Editing a minibinder against a bacterial rhodanese domain-containing protein

The target is a bacterial rhodanese domain-containing protein, with the sequence: MLVDALAPMIYAHSHLPGAINMPPSTVDTIRCARRMPDLATEIVVYCANPSCDDSVVTGQKLRELGYTNVRHYPGGKDEWKQLGLPLERAGKPFSAR

The starting binder is: LPEFIIRALNGNWSSTEAALQIMGYEAISRAKKNPGDRSYRRLAEALREYAEQNGVPILEELAEDEEDREEALSLLSEEFEDEFDKFMDYVLSR

Folding the sequences together gives this model.
């Protein structure tokens, strides 16, 4: 499960394909149980770049809720774009300009 | 939807003005509800700067419902794509 820790407006503009949005302030038991009912599911959390702390905070909150397989993608959305990989907006492919 | 957004959609604002007011509703209300959140604060500041550069006085009304914020995001991605892209380009270029 890909988790985007960025602000909702930034996520809505574009995100990694299949990512769900969970900024640190939105991580709670109910929301996580709906999206990721299995505590052992692999979770990869990202934000914009290595200087962005939101993905670290989201990951810590997920571990506190009992998720045992939480990983961090430190290169984030900026590295993804630099590699020329596709983004998604509203369930459709989105190309950064 | 908050009443000021409904007024915008009924034709009192240009496309640019309407998009900026919708973005302001979403970004500024989140920053005010989460005053310790640096990411929300920075986005709200960038939006205020961008709106000033475009001559748009952002209405900072806080009729706060999570469904209204999600609807605002849908409008931006569906009806105001060009304006949304221009603001995000501004944010990334700062």
């Amino acid at each position: 499960m890909l988790v985007d820790a960025l602000a909702p407006m930034i996520y809505a503009h574009s995100h990694l394909p299949g990512a769900i949005n969970m900024p640190p302030s939105t991580v709670d038991t109910i929301r996580c149980a709906r999206r990721m009912p299995d505590l052992a599911t692999e979770i990869v959390v990202y934000c914009a770049n290595p200087s962005c702390d939101d993905s670290v905070v989201t990951g810590q909150k997920l571990r506190e809720l009992g998720y045992t397989n939480v990983r961090h993608y430190p290169g984030g959305k900026d590295e993804w774009k630099q590699l020329g990989l596709p983004l998604e907006r509203a369930g459709k492919p989105f190309s950064a300009r | 939807l908050p009443e000021f957004i409904i007024r915008a959609l009924n034709g009192n604002w240009s496309s640019t003005e309407a998009a900026l007011q919708i973005m302001g509703y979403e970004a500024i209300s989140r920053a005010k509800k989460n005053p310790g959140d640096r990411s929300y604060r920075r986005l709200a500041e960038a939006l205020r700067e961008y709106a000033e550069q475009n001559g748009v006085p952002i209405l900072e009304e806080l009729a706060e419902d999570e469904e209204d914020r999600e609807e605002a995001l849908s409008l931006l991605s569906e009806e105001f794509e060009d304006e949304f892209d221009k603001f995000m380009d501004y944010v990334l270029s700062r």

All structures and binding outcomes here are computed, and none has been measured.

The first variant puts serine in place of the binder's Arg38, which has no steady target contact, and glutamate in place of Leu92, which grazes the target's Lys81. Would you expect a stronger or weaker binder? Stronger, by prediction, and this becomes the running best. Glu92 forms a salt bridge with Lys81, and Ser38 brushes the target's Asp54. The binder's Glu26 and Asp37 also gain contacts, though its Ser39 loses a hydrogen bond. The new charge pair plausibly helps, but neither edit is tested alone.

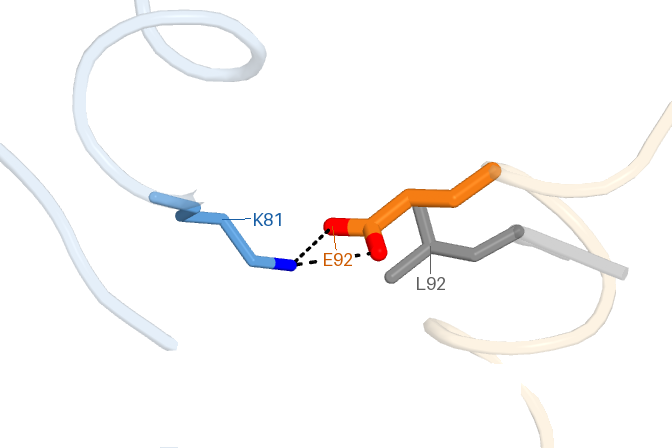
Glutamate in place of Leu92 is shown by the target's Lys81, with the old side chain gray, the new one orange and the target blue. Dashes in these pictures mark polar contacts in a single prediction; the text counts only contacts that most of the models share.

Next come glutamate in place of Leu43, which rests on the target's Met9 and Ile10, and threonine in place of Phe84, which lies against its Met9 and His13. Is predicted binding preserved, improved or reduced? Greatly reduced, with no reliable bound structure, so the running best stands. A charge and a small polar side chain probably make poor cover for the greasy Met9.

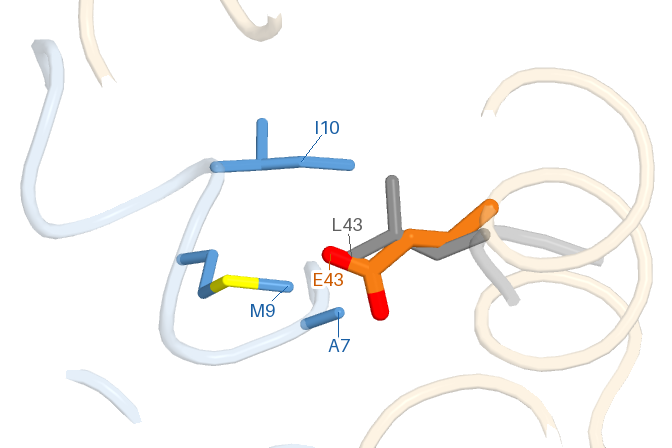
Glutamate in place of Leu43 is shown with the target's Ala7, Met9 and Ile10.

Another variant has arginine in place of Glu26, isoleucine in place of Asp37's loop neighbor Asn34, glutamine in place of Asp37 itself and asparagine in place of Arg42. On the target, Glu26 touches Met9, Asn34 grazes Ser25, Asp37 hydrogen-bonds to Ser25, and Arg42 pairs with Asp54. Does it bind more or less avidly? Far less, the prediction suggests, and it is dropped. No dependable complex emerges, perhaps because several polar contacts are disturbed at once.

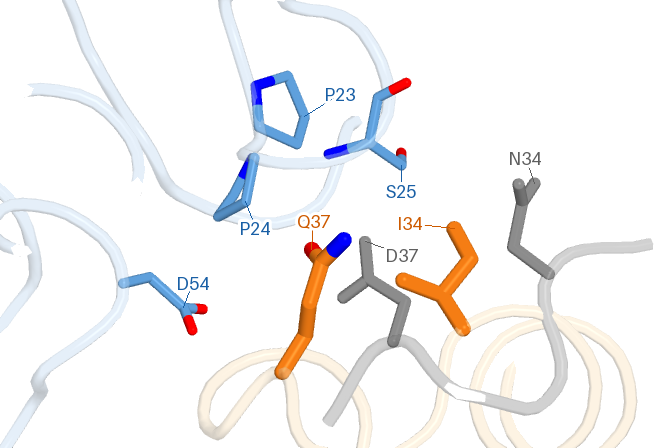
Glutamine in place of Asp37 and isoleucine in place of Asn34 appear with the target's Pro23, Pro24, Ser25 and Asp54.

Now take arginine in place of Glu26 again, with histidine in place of Arg42, serine in place of Phe84 and asparagine in place of Met88. The first three positions have the contacts just described, and Met88 covers the target's Met9, Ile10 and His13. Does this strengthen the binder's predicted hold? No, it becomes far weaker, with no convincing placement, and the edits are discarded. Removing two large nonpolar side chains from around Met9 is a likely contributor.

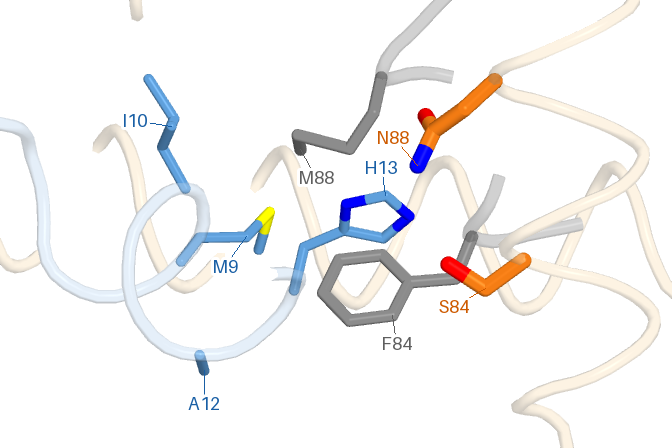
Asparagine in place of Met88 and serine in place of Phe84 are laid onto the earlier pose, by the target's Met9, Ile10, Ala12 and His13.

Consider lysine in place of Arg30, which leans on the target's Pro8, and serine in place of Asp85, which hydrogen-bonds to its His13 and forms a salt bridge with its Arg89. Is the effect on predicted affinity enhancing, neutral or detrimental? Strongly detrimental, so neither is kept. Both new residues only skim their partners. Serine is short and uncharged, and the loss of Asp85's polar bonds may explain much of the drop.

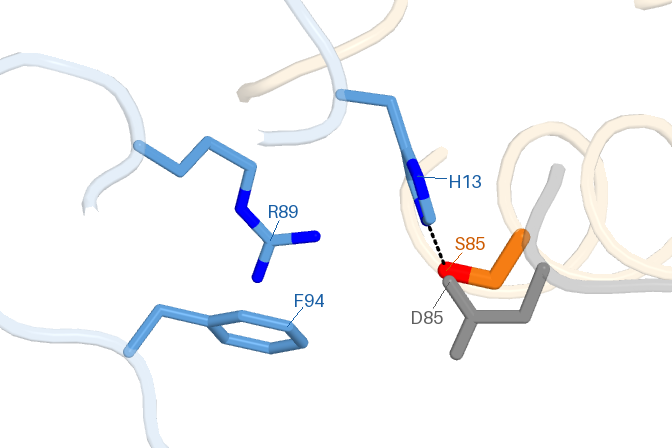
Serine in place of Asp85 is shown with the target's His13, Arg89 and Phe94.

What about threonine in place of Glu26, beside the target's Met9, with asparagine in place of Asp85, the partner of its His13 and Arg89? Does predicted binding strengthen? No, it weakens sharply, no trustworthy complex appears, and the running best stays. Asparagine has aspartate's shape without its charge, which hints that the charge matters, though Thr26 could also be responsible.

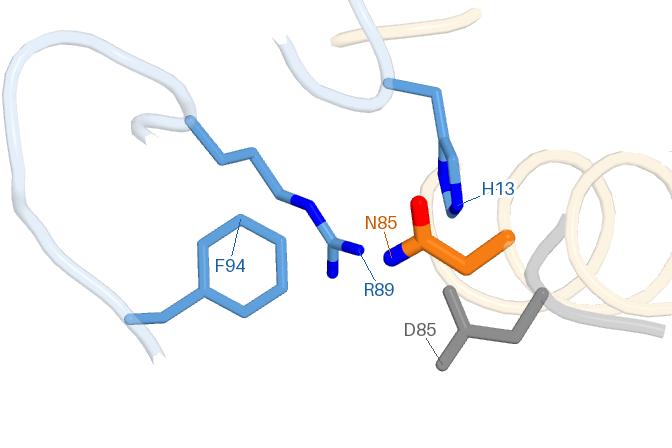
Asparagine in place of Asp85 is shown with the target's His13, Arg89 and Phe94.

The next variant carries proline in place of Trp13, arginine in place of both Lys32 and Gln53, and isoleucine in place of Leu73. Only Leu73 steadily touches the target, at Pro8, Met9 and Ala12. Would you call this a stronger or weaker binder? It is predicted to be stronger, and all these edits carry forward. Ile73 keeps Pro8 and Met9 but leaves Ala12, and the others stay clear of the target. The contacts do not explain the gain.

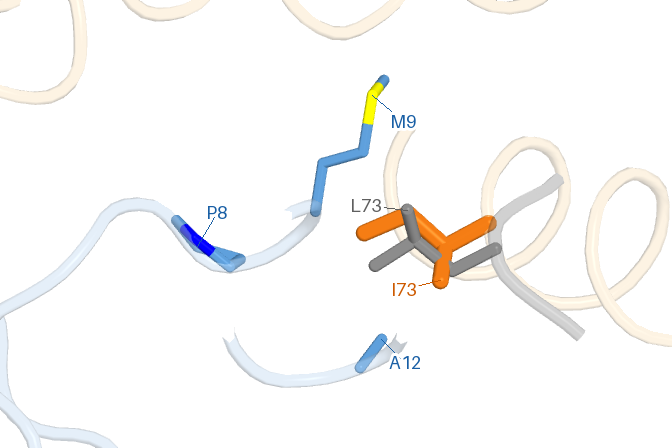
Isoleucine in place of Leu73 is shown with the target's Pro8, Met9 and Ala12.

Suppose isoleucine goes in place of Arg30, against the target's Pro8, and methionine in place of Phe84, against its Met9 and His13. Is binding expected to be preserved, improved or reduced? Reduced, and the pair is set aside. Both new residues keep those partners, but the binder's Asp37 loses its contacts with the target's Pro24 and Ser25, while its Ser39 gains a hydrogen bond to the target's Asp54. The cost may lie in the loosened Asp37 loop.

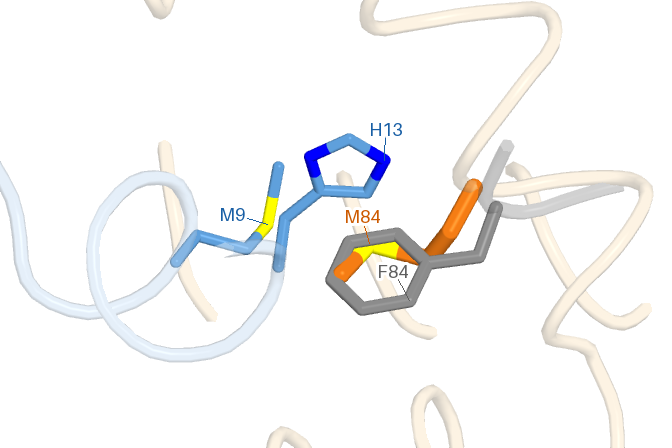
Methionine in place of Phe84 is shown with the target's Met9 and His13.

With leucine in place of Glu26, which touches the target's Met9, and glutamine in place of Glu92, which pairs with its Lys81, does the binder bind more or less avidly? Much less, according to the prediction, so the running best is unchanged. Leu26 still meets Met9, but Gln92 only brushes Lys81. The binder's Arg30 and Tyr40 also lose contacts, while its Asn34 and Ser39 gain hydrogen bonds. Giving up the salt bridge is one plausible cause.

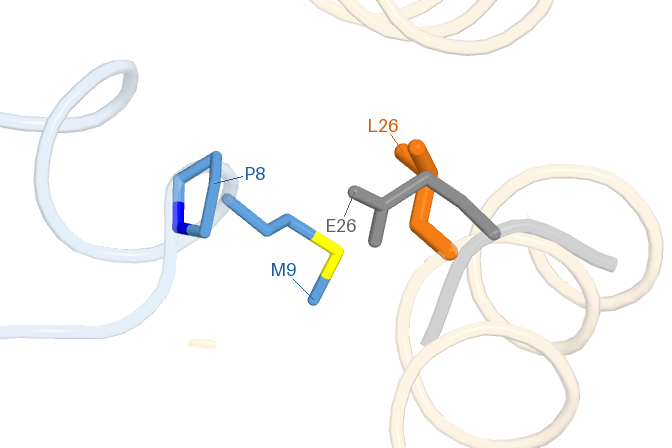
Leucine in place of Glu26 is shown with the target's Pro8 and Met9.

Then come methionine in place of Leu76, which just reaches the target's Met9, and serine in place of Met88, which spans its Met9, Ile10 and His13. Do they tighten the modelled grip? No, it weakens greatly, with no credible bound arrangement, and both are dropped. As with asparagine earlier, a small polar residue at 88 probably leaves that patch uncovered.

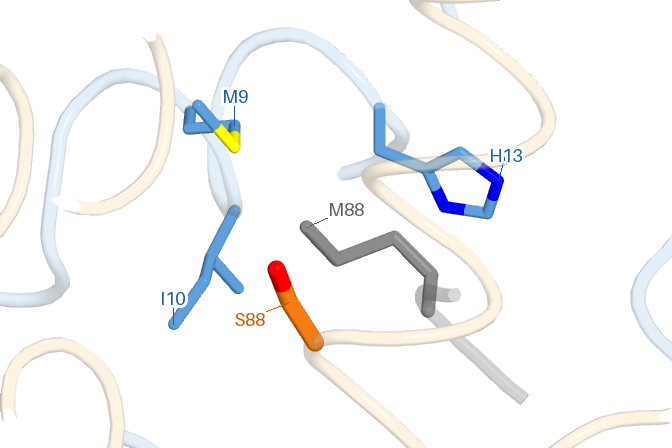
Serine in place of Met88 is laid onto the earlier pose, by the target's Met9, Ile10 and His13.

Try leucine in place of both Ser77, which has no steady target contact in the running best, and Phe84, which sits on the target's Met9 and His13. How would you classify the effect on computed affinity: enhancing, neutral or detrimental? Enhancing, and this is the new running best. Leu77 reaches the target's Ala12 and Arg89, while Leu84 keeps phenylalanine's partners. The added packing at 77 may drive the gain, and an aromatic ring appears unnecessary at 84.

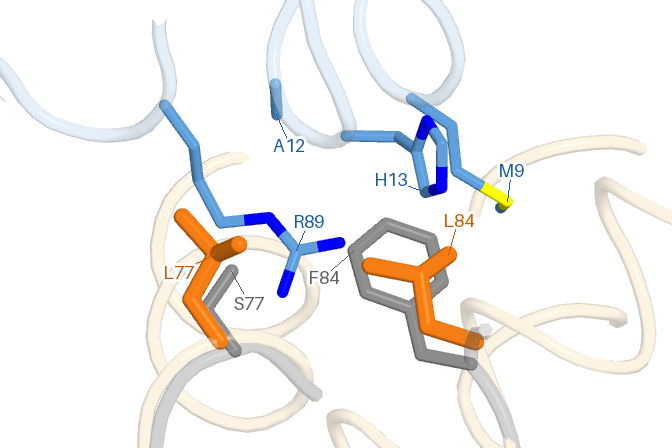
Leucines in place of Phe84 and Ser77 appear with the target's Met9, Ala12, His13 and Arg89.

Here methionine goes in place of Asn34, which rests on the target's Ser25, and glutamate in place of Asp85, which bonds to its His13 and Arg89. Does this strengthen predicted binding? No, it is much weaker, and the variant is left behind. Yet Met34 still touches Ser25, and Glu85 keeps both the hydrogen bond and the salt bridge. The contacts offer no explanation, so keeping the charge at 85 is no guarantee.

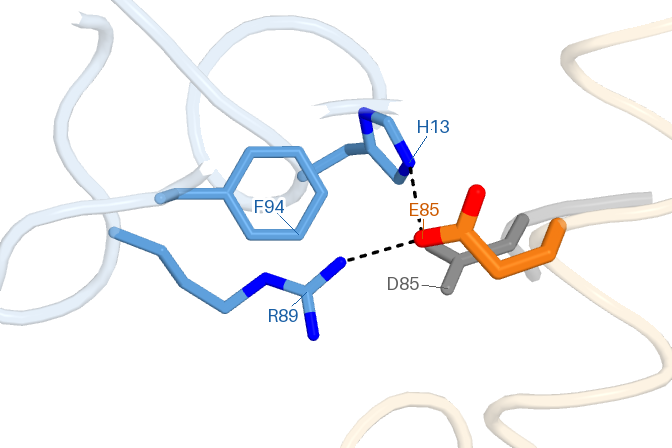
Glutamate in place of Asp85 is shown with the target's His13, Arg89 and Phe94.

Another variant combines lysine in place of Arg30, threonine in place of Ser38, aspartate in place of Ser39 and valine in place of Leu43. On the target, Arg30 meets Pro8, Ser38 grazes Asp54, Ser39 touches Leu6 and hydrogen-bonds to Ala7 and Asp54, and Leu43 covers Met9 and Ile10. Is it likely to be a stronger or weaker binder? Far weaker in the prediction, which finds no reliable complex, so nothing carries forward. Asp39 may repel Asp54, and valine may be too short to stand in for leucine.

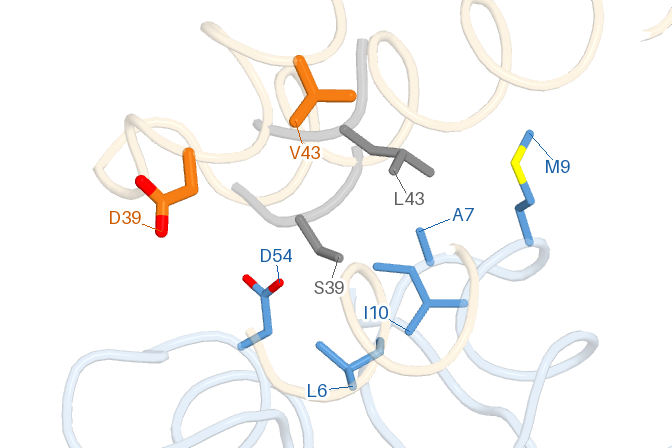
Aspartate in place of Ser39 and valine in place of Leu43 are laid onto the earlier pose, by the target's Leu6, Ala7, Met9, Ile10 and Asp54.

Now lysine goes in place of Tyr40, which lies against the target's Ala7, Pro8 and Pro23 and hydrogen-bonds to its Ser25. With it comes glutamine in place of Asp85, the partner of the target's His13 and Arg89. Is modelled binding preserved, improved or reduced? Severely reduced, with no dependable placement, and the running best remains. Glutamine cannot make the salt bridge, and lysine's charge may sit badly on a largely nonpolar patch.

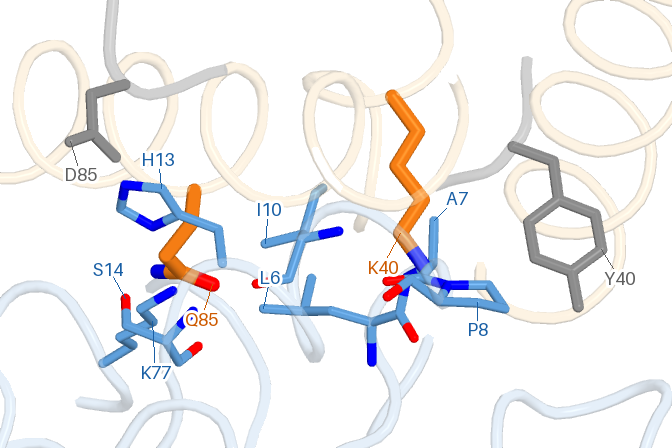
Lysine in place of Tyr40 and glutamine in place of Asp85 are laid onto the earlier pose, near target residues including Ala7, Pro8 and His13.

Consider aspartate in place of Lys33, which has no steady target contact, and serine in place of Tyr40, with its contacts to the target's Ala7, Pro8, Pro23 and Ser25. Does the binder bind more or less avidly? More avidly, the prediction suggests, and this becomes the running best. Asp33 stays off the target and Ser40 only skims Ala7 and Pro8. However, the binder's Asn34 gains a hydrogen bond to the target's Ser25, and its Leu76 settles onto the target's Met9. Removing the ring may let the neighbors fit more closely.

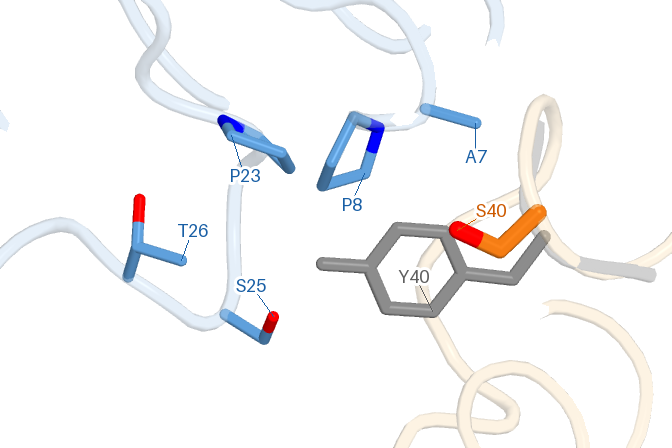
Serine in place of Tyr40 is shown with the target's Ala7, Pro8, Pro23, Ser25 and Thr26.

Next, tryptophan goes in place of Leu77, which touches the target's Ala12 and Arg89, and methionine in place of Asp85, now bonded to its His13, Arg89 and Arg97. Does this strengthen the predicted hold? No, it is far weaker, and both are discarded. Trp77 keeps Ala12 and reaches the target's Gly91, Lys92 and Pro93, while Met85 merely rests on His13 and Arg89. The binder's Glu81 also loses its salt bridge to Arg89. The new contacts probably cannot repay the lost charge pairs.

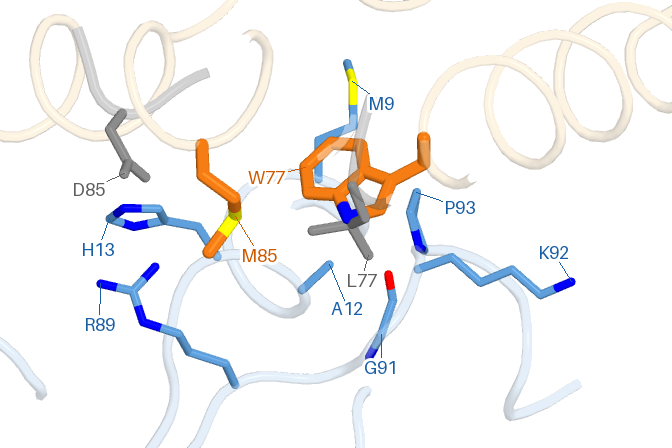
Tryptophan in place of Leu77 and methionine in place of Asp85 appear near target residues including Ala12, His13, Arg89 and Gly91.

Take alanine in place of Glu26, leucine in place of Ala27, lysine in place of Arg30 and tyrosine in place of Leu76. Glu26 and Leu76 touch the target's Met9, Ala27 grazes it, and Arg30 meets the target's Pro8. Is the expected effect on affinity enhancing, neutral or detrimental? Heavily detrimental, so the running best stands. Ala26 loses contact, Leu27 and Tyr76 press on Met9, and Lys30 keeps Pro8. The binder's Asp37, Leu77 and Phe87 each lose packing, suggesting that extra bulk around Met9 shifts the fit.

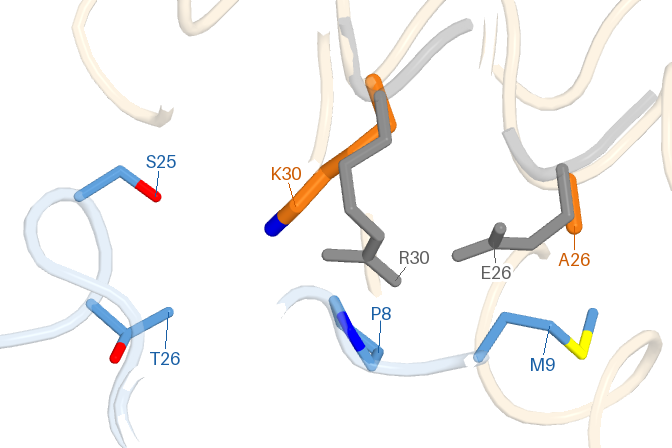
Lysine in place of Arg30 and alanine in place of Glu26 appear with the target's Pro8, Met9, Ser25 and Thr26.

What of tyrosine in place of Glu26, which rests on the target's Met9, with methionine in place of Ala27, which just reaches it? Does predicted binding strengthen? No, it falls steeply, and the edits are not kept. Tyr26 touches Met9 and hydrogen-bonds to its backbone, and Met27 only brushes it. The binder's Ile73 gains contact with Met9, but its Met23 and Phe87 lose theirs, so crowding is again a possible reason.

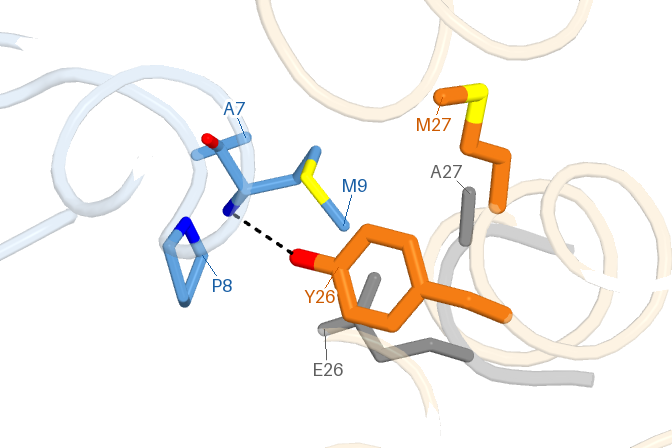
Tyrosine in place of Glu26 and methionine in place of Ala27 appear with the target's Ala7, Pro8 and Met9.

The best design overall is the variant that introduces Asp33 and Ser40, and it also inherits Pro13, Arg32, Ser38, Arg53, Ile73, Leu77, Leu84 and Glu92. It is predicted to bind far better than the start, through a confidently modelled interface.

Its sequence is: LPEFIIRALNGNPSSTEAALQIMGYEAISRARDNPGDSSSRRLAEALREYAERNGVPILEELAEDEEDREEAISLLLEEFEDELDKFMDYVESR

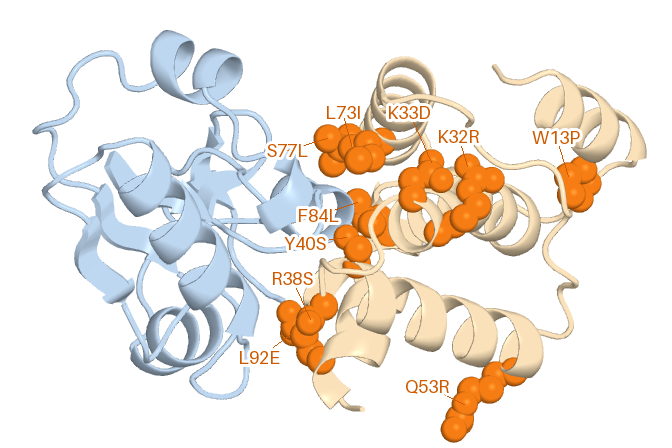
The final complex shows the target in pale blue and the binder in pale orange, with side chains that differ from the start as orange spheres.

Because edits always come in groups, the lessons about single positions are inferences. The predictions favor snug, mostly nonpolar cover for the target's Met9 and neighboring Pro8, Ile10, Ala12 and His13. The binder supplies it through Met23, Leu43, Ile73, Leu76, Leu77, Leu84, Phe87 and Met88, with Glu26 and Arg30 alongside.

Around that core, they favor acidic binder residues facing the target's basic ones: Asp85 with Arg89, Arg97 and His13, Glu81 with Arg89, and Glu92 with Lys81. They also favor polar Asn34 and Asp37 at the target's Ser25, small serines at binder positions 38 and 39 by the target's Asp54, and serine at 40, where tyrosine is dispensable.

The predictions argue against polar or much smaller side chains at binder positions 43, 84 and 88, added bulk at 26, 27 and 76, and loss of the charge at 92. Every variant that replaces Glu26, Arg30 or Asp85 is predicted to bind less well, even when the replacement is chemically similar.